# Designing an antibody Fv against a phage tail assembly protein

The target is a phage tail assembly protein from Thermodesulfobacteriota, possibly a single domain of it.

Target sequence: MRTVDIELKYPVTVDGHEYKKLSMRAPKVRDQIVAQKASGKEEMELTLFANLCEITPDVLEELELADYSQLHSAYHDFLS

Starting Fv, each chain numbered sequentially: VH: QVQLQESGPGLVKPSETLSLTCTVSGGSVRYHYWSWIRQPPGKGLEWIGYIDLYGGTNYNPSLRSRVTISVDTSKNQFSLKLSSVTAADTAVYYCARVTASRYRGGFSIAIWGQGTMVTVSS VL: DIQMTQSPSSLSASVGDRVTITCQASQDISTFLNWYQQKPGKAPKLLIYDASSLLTGVPSRFSGSGSGTDFTFTISSLQPEDIATYYCQQGGGNPLTFGLGTKVDIK

Here is the predicted structure of the unmutated complex.
Amino acid sequence: MRTVDIELKYPVTVDGHEYKKLSMRAPKVRDQIVAQKASGKEEMELTLFANLCEITPDVLEELELADYSQLHSAYHDFLS
Amino acid sequence: QVQLQESGPGLVKPSETLSLTCTVSGGSVRYHYWSWIRQPPGKGLEWIGYIDLYGGTNYNPSLRSRVTISVDTSKNQFSLKLSSVTAADTAVYYCARVTASRYRGGFSIAIWGQGTMVTVSS
Amino acid sequence: DIQMTQSPSSLSASVGDRVTITCQASQDISTFLNWYQQKPGKAPKLLIYDASSLLTGVPSRFSGSGSGTDFTFTISSLQPEDIATYYCQQGGGNPLTFGLGTKVDIK
């Protein structure tokens, strides 16, 4: 399985668990189909990235935007 | 400060369906993994199953034919149904929020309800 | 199923003693092992996740180590409030499975 590691510049803590790094797997068509069931574009992307990183969306909601931008870049790198 | 509270009958007759509800307060039931765990009196912990972000379920194979876990977003609750119960199903039942991460303990359980005792007896 | 063999099943120690509990998985689970404390009449509490990471707010006398199949949980200096049953749990494979527990008492 293709994956890419993302080192967080600003680690986050959710439910007492510290996240210093995330790992995104390469997206499949199934991942897009599942994410399209979300109720809006922002929620759809958050759900997609959370699924690809195999975490809950609340972890991504706590990220600084600089770190979220890294996830966005990693996702688009998989598409090229 | 998410809090979980189990509710349901404490006594269930053999062959009937055990039905429990977990009420989530201080947070949303949406977009989280939710699980049920049970503990027979004086014994260890047994995982029953979980429901994922997308409504997909994963059940302990030993219970799979009898178990349904579901989410009701309108009531901010999730539930357990266990059919065809016997005395072996007597236990304390816990609802829980699962923290899922490929690199953080895999699946771990940081938030538990208080537990509710269910006795199966005629 | 991934079986978790936890030992000992019970132990008694004095206040201040170092306590060690082991857990062995029937197959490689990487670091996907968690430790819980359960006091009588209470829900379990997560202490350690990812084999060695301390949950926020958990006292530093608790620690964990190991990877693969062999894991260790340690209380560096046993306190009276540490009387409980301790469980390991693997989080890497379905079904999620717990060890049978280790009951810790004070002499």

All structures and rankings here reflect a computer model's predictions, not laboratory measurements.

## Trial 1

Light Tyr49Lys ranks far lower than the starting design, which remains the working design. The framework tyrosine lies against target His17 and hydrogen-bonds to the backbone of Glu18. With lysine, the complex cannot be placed reliably, suggesting that a flexible, charged chain poorly replaces this ring.

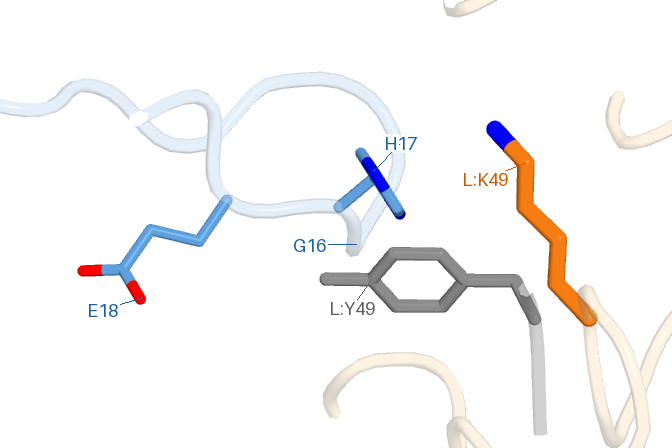
Light Tyr49Lys near target Gly16, His17 and Glu18, with the old side chain gray, the new one orange and target residues blue. Here and below, any dashes link polar atoms that lie close in one sampled model; the description keeps to bonds found in a majority of the models.

## Trial 2

Heavy Thr99Ile + light Leu55Ala also ranks far lower and is dropped. Heavy Thr99, in CDR-H3, touches target His17, while light Leu55, in CDR-L2, covers Gly16 and His17. The variant has no dependable binding geometry. Losing either the threonine's hydroxyl or the leucine's bulk could be responsible.

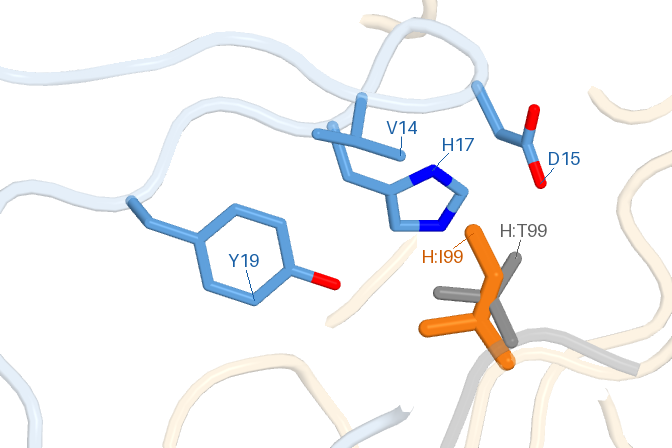
Heavy Thr99Ile, laid onto the earlier design's pose, near target Val14, Asp15, His17 and Tyr19.

## Trial 3

Heavy Tyr31Arg + heavy Arg97Lys ranks higher and becomes the working design. In CDR-H1, Arg31 trades the tyrosine's hydrogen bond to target Glu43 and contact with Pro57 for salt bridges to Glu43 and Glu61. In CDR-H3, Lys97 keeps the bridge to target Asp15 and adds Asp58. Both plausibly suit this acidic surface, though their contributions cannot be separated.

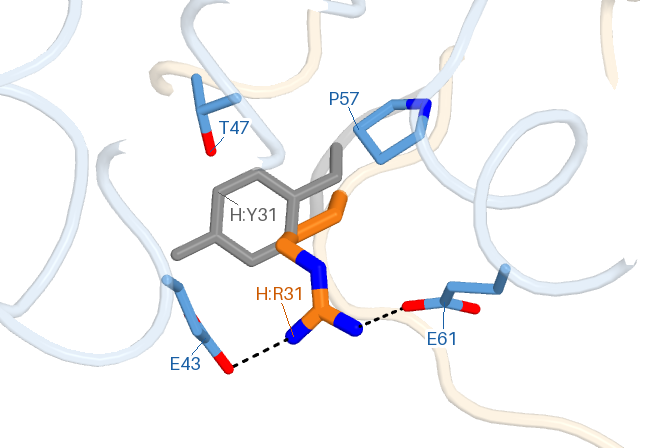
Heavy Tyr31Arg near target Glu43, Thr47, Pro57 and Glu61.

## Trial 4

Heavy Tyr54Leu + heavy Ala100Arg ranks about level and is not kept. In CDR-H2, Leu54 retains the tyrosine's contact with target Val34 but loses Thr47 and the hydrogen bond to Asn51. In CDR-H3, Arg100 adds a salt bridge to target Glu54. Gain and loss may cancel.

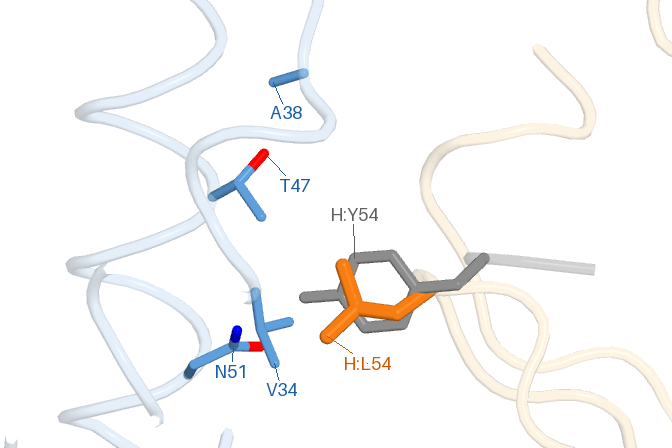
Heavy Tyr54Leu near target Val34, Ala38, Thr47 and Asn51.

## Trial 5

Alone, heavy Tyr54Lys ranks lower, so tyrosine stays. Lysine only grazes target Val34, giving up Thr47 and Asn51, and heavy Arg30 loses its salt bridge to target Glu43. This partly nonpolar patch seems to prefer a broad ring to a charged chain.

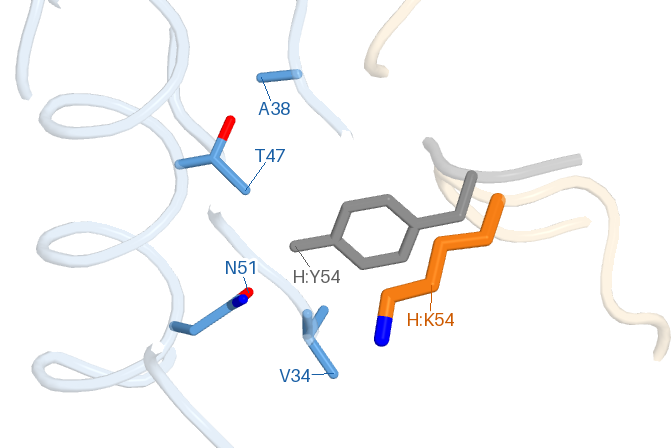
Heavy Tyr54Lys near target Val34, Ala38, Thr47 and Asn51.

## Trial 6

Heavy His32Arg + heavy Leu53Val ranks higher, and both changes carry forward. In CDR-H1, Arg32 replaces the histidine's hydrogen bond to target Asp58 with salt bridges to Asp58 and Glu61. In CDR-H2, Val53 touches target Pro57 as leucine did. Charge pairing is an attractive explanation, but neither change is tested alone.

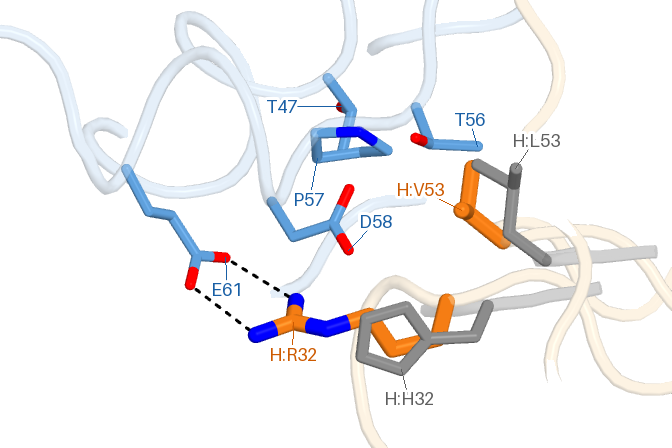
Heavy His32Arg + heavy Leu53Val near target Thr47, Thr56, Pro57, Asp58 and Glu61.

## Trial 7

Heavy Ala100Tyr leaves the ranking essentially unchanged, and alanine stays. Where alanine merely brushes target Glu54, Ile55 and Thr56, tyrosine rests against the first two and makes a backbone hydrogen bond with Thr56. The extra contact brings no evident benefit.

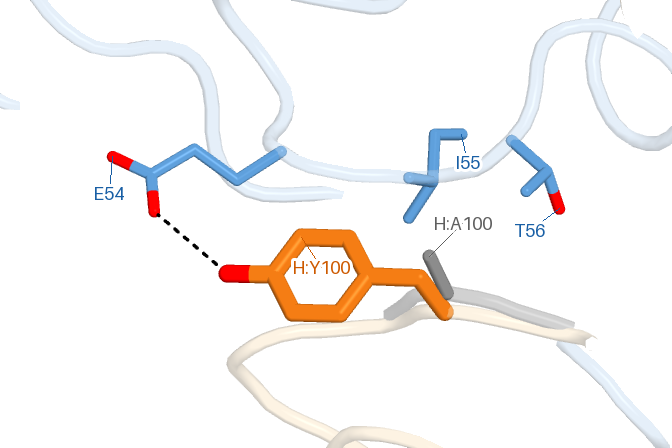
Heavy Ala100Tyr near target Glu54, Ile55 and Thr56.

## Trial 8

With heavy Lys97Arg + heavy Arg104His, the design ranks far lower, and both are discarded. Arg97 still pairs with target Asp15 but loses Asp58. Position 104, also in CDR-H3, makes no consistent target contact either way. The lost bridge may matter, but the contacts alone hardly explain so large a fall.

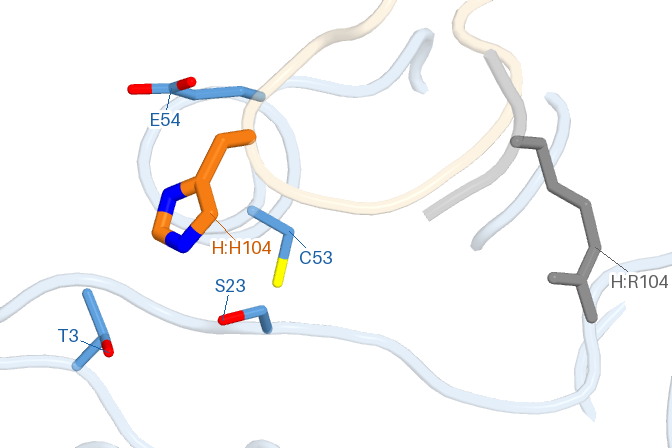
Heavy Arg104His, with the old binder laid onto the new pose, near target Thr3, Ser23, Cys53 and Glu54.

## Trial 9

Light Leu55Gln ranks lower and is set aside. Glutamine still touches target Gly16 and hydrogen-bonds to His17 and the Asp15 backbone, but loses leucine's nonpolar contact with His17. Those bonds may not repay the cost of stripping water from a polar side chain.

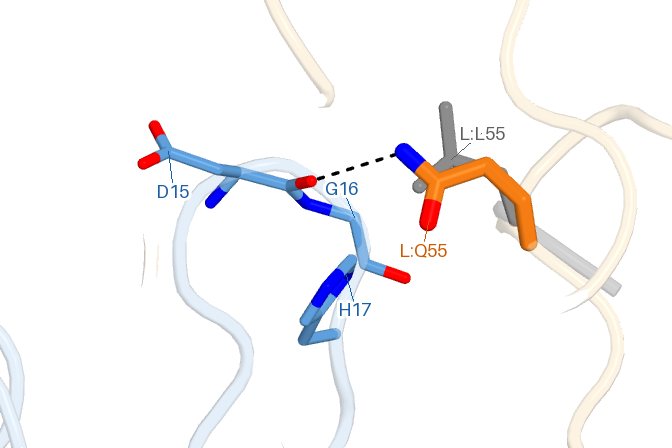
Light Leu55Gln near target Asp15, Gly16 and His17.

## Trial 10

Heavy Arg31Leu + heavy Ser108Asp ranks higher, giving a new working design. Leu31 gives up the salt bridges to target Glu43 and Glu61 and instead nestles against Glu43 and Pro57. In CDR-H3, Asp108 keeps serine's hydrogen bond to target His17 and fits more closely against it. Either change could drive the gain, but the bridges from heavy position 31 appear dispensable.

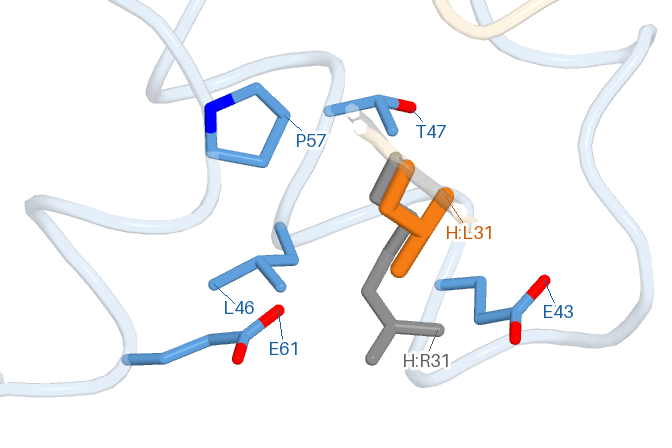
Heavy Arg31Leu near target Glu43, Leu46, Thr47, Pro57 and Glu61.

## Trial 11

The single change heavy Asp52Tyr ranks higher and is adopted. The CDR-H2 aspartate has no lasting target contact, whereas tyrosine lies against target Thr47 and Pro57 and hydrogen-bonds to Thr47. Nearby, heavy Leu31 gains target Glu61 and a backbone hydrogen bond with Asp58, while heavy Val53 leaves target Pro57 and heavy Tyr54 leaves Val34. The ring probably fills unused space, and removing a negative charge near an acidic surface may also help.

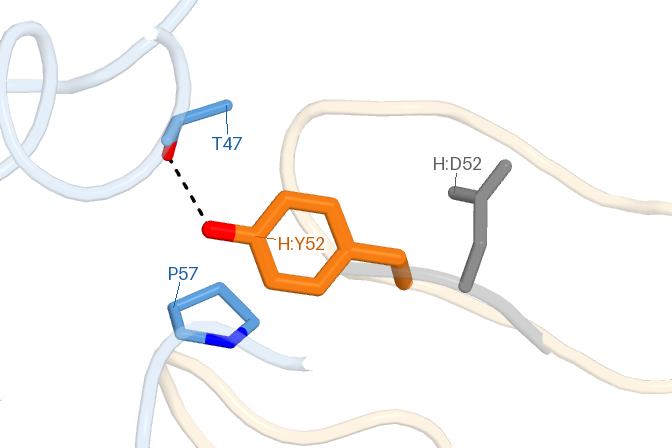
Heavy Asp52Tyr near target Thr47 and Pro57.

## Trial 12

Heavy Tyr52Val + heavy Tyr103Phe ranks lower, so both tyrosines remain. Val52 loses target Thr47 and Pro57, and heavy Arg32 loses its bridge to target Asp58. In CDR-H3, Phe103 touches target Ser23 instead of Lys21. Valine is probably too short, although the phenylalanine may contribute to the drop.

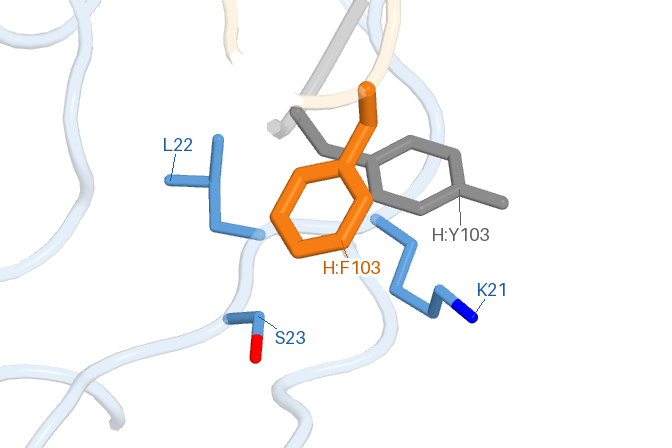
Heavy Tyr103Phe near target Lys21, Leu22 and Ser23.

## Trial 13

The ranking holds roughly steady with heavy Arg102Ile + light Leu55Arg, and neither is retained. Heavy position 102, in CDR-H3, only skims the target with either residue. Light Arg55 keeps target Gly16, loses His17 and hydrogen-bonds to the Asp15 backbone. Since glutamine fared worse here, arginine's longer chain may fit better, or the heavy change may mask a cost.

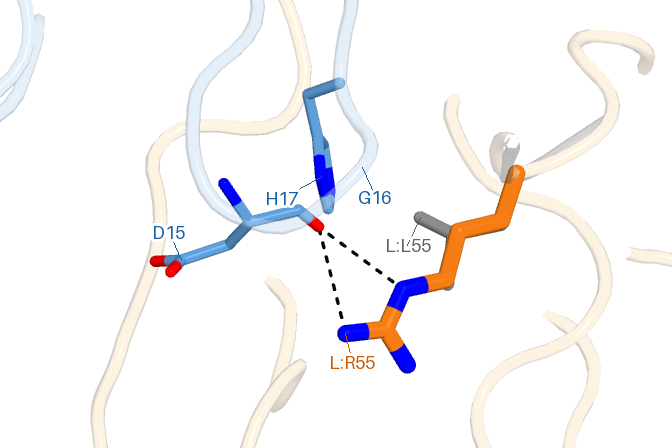
Light Leu55Arg near target Asp15, Gly16 and His17.

## Trial 14

Heavy Leu31Arg + heavy Thr99Val ranks lower and is rejected. Arg31 regains salt bridges to target Glu43 and Glu61 but leaves Pro57, while heavy Arg30 and Arg32 lose their bridges to target Glu43 and Asp58, respectively. Val99 still touches target His17 but cannot make threonine's hydrogen bond to Asp15. Competition among adjacent arginines, the missing hydroxyl or both could explain the decline.

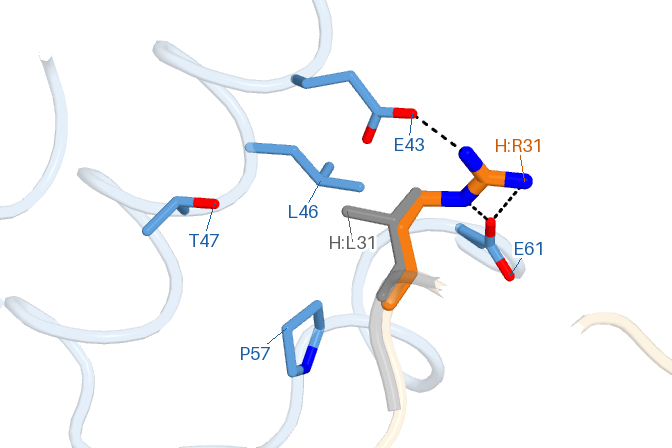
Heavy Leu31Arg near target Glu43, Leu46, Thr47, Pro57 and Glu61.

## Trial 15

Heavy Tyr52Arg + heavy Ala100Val ranks lower, leaving the working design as it is. Arg52 finds no stable partner in place of target Thr47 and Pro57. Val100 preserves alanine's contact with target Ile55 and backbone hydrogen bond to Tyr19. The lost ring is the likelier cause, as length and positive charge do not seem to replace it.

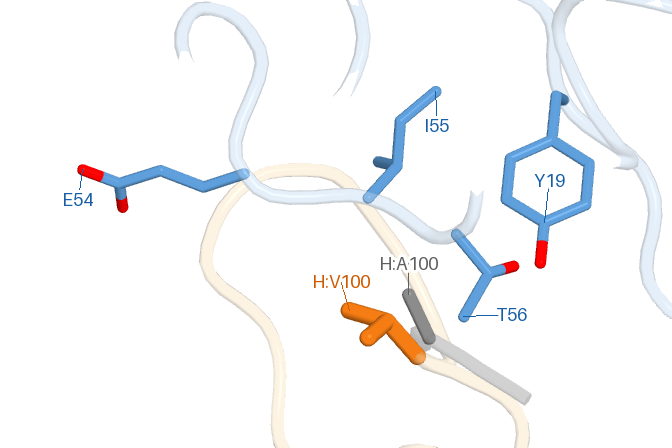
Heavy Ala100Val near target Tyr19, Glu54, Ile55 and Thr56.

## Trial 16

Heavy Leu31Ile + light Tyr49Arg ranks far lower and is not carried forward. Heavy Leu31 sits against target Glu43, Pro57 and Glu61, and light Tyr49 against His17, but the variant yields no trustworthy arrangement to compare. Trial 1 makes the lost tyrosine the main suspect, though isoleucine's different branching may also matter.

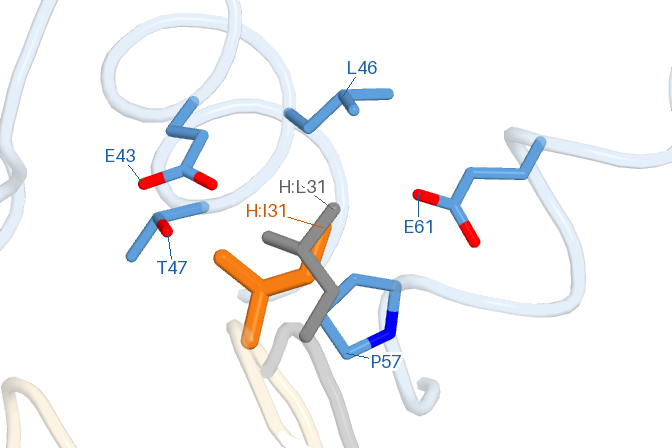
Heavy Leu31Ile near target Glu43, Leu46, Thr47, Pro57 and Glu61.

## The final design

The best design comes from trial 11. It ranks far higher than the start and has a confidently predicted interface. It carries heavy Tyr31Leu + His32Arg + Asp52Tyr + Leu53Val + Arg97Lys + Ser108Asp, with the light chain unchanged.

Final sequence: VH: QVQLQESGPGLVKPSETLSLTCTVSGGSVRLRYWSWIRQPPGKGLEWIGYIYVYGGTNYNPSLRSRVTISVDTSKNQFSLKLSSVTAADTAVYYCAKVTASRYRGGFDIAIWGQGTMVTVSS VL: DIQMTQSPSSLSASVGDRVTITCQASQDISTFLNWYQQKPGKAPKLLIYDASSLLTGVPSRFSGSGSGTDFTFTISSLQPEDIATYYCQQGGGNPLTFGLGTKVDIK

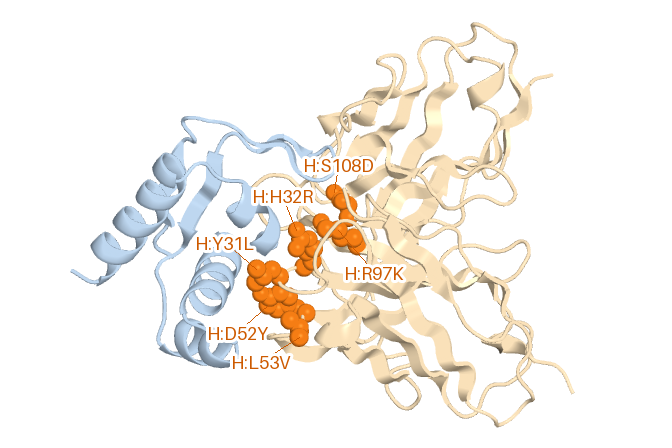
The whole final complex, with the target pale blue, the binder pale orange and side chains that differ from the start as orange spheres.

## What this target wants

The predictions favor well-placed positive charges against the target's acidic residues: heavy Arg30 at Glu43, heavy Arg32 at Asp58 and Glu61, and heavy Lys97 between Asp15 and Asp58. Around target Thr47 and Pro57, they favor nonpolar and aromatic surfaces: heavy Leu31, Tyr33 and especially Tyr52, the only improvement isolated by a single change. Heavy Tyr54 adds a ring and hydroxyl beside target Ala38, Ser39 and Glu43.

Along target Asp15 to Glu18, the favored arrangement combines light Tyr49's ring, light Leu55's nonpolar bulk and light Thr56's hydrogen bonds with small polar side chains at heavy 99 and 108. Heavy position 100 appears tolerant, with no clear reward for added size.

The predictions argue against swapping the tyrosines at light 49, heavy 52 or heavy 54 for positively charged residues, and against glutamine at light 55. More tentatively, they discourage removing the hydroxyl at heavy 99 or crowding arginines into heavy 30 to 32. Even on this acidic surface, an added salt bridge or hydrogen bond does not guarantee stronger predicted binding.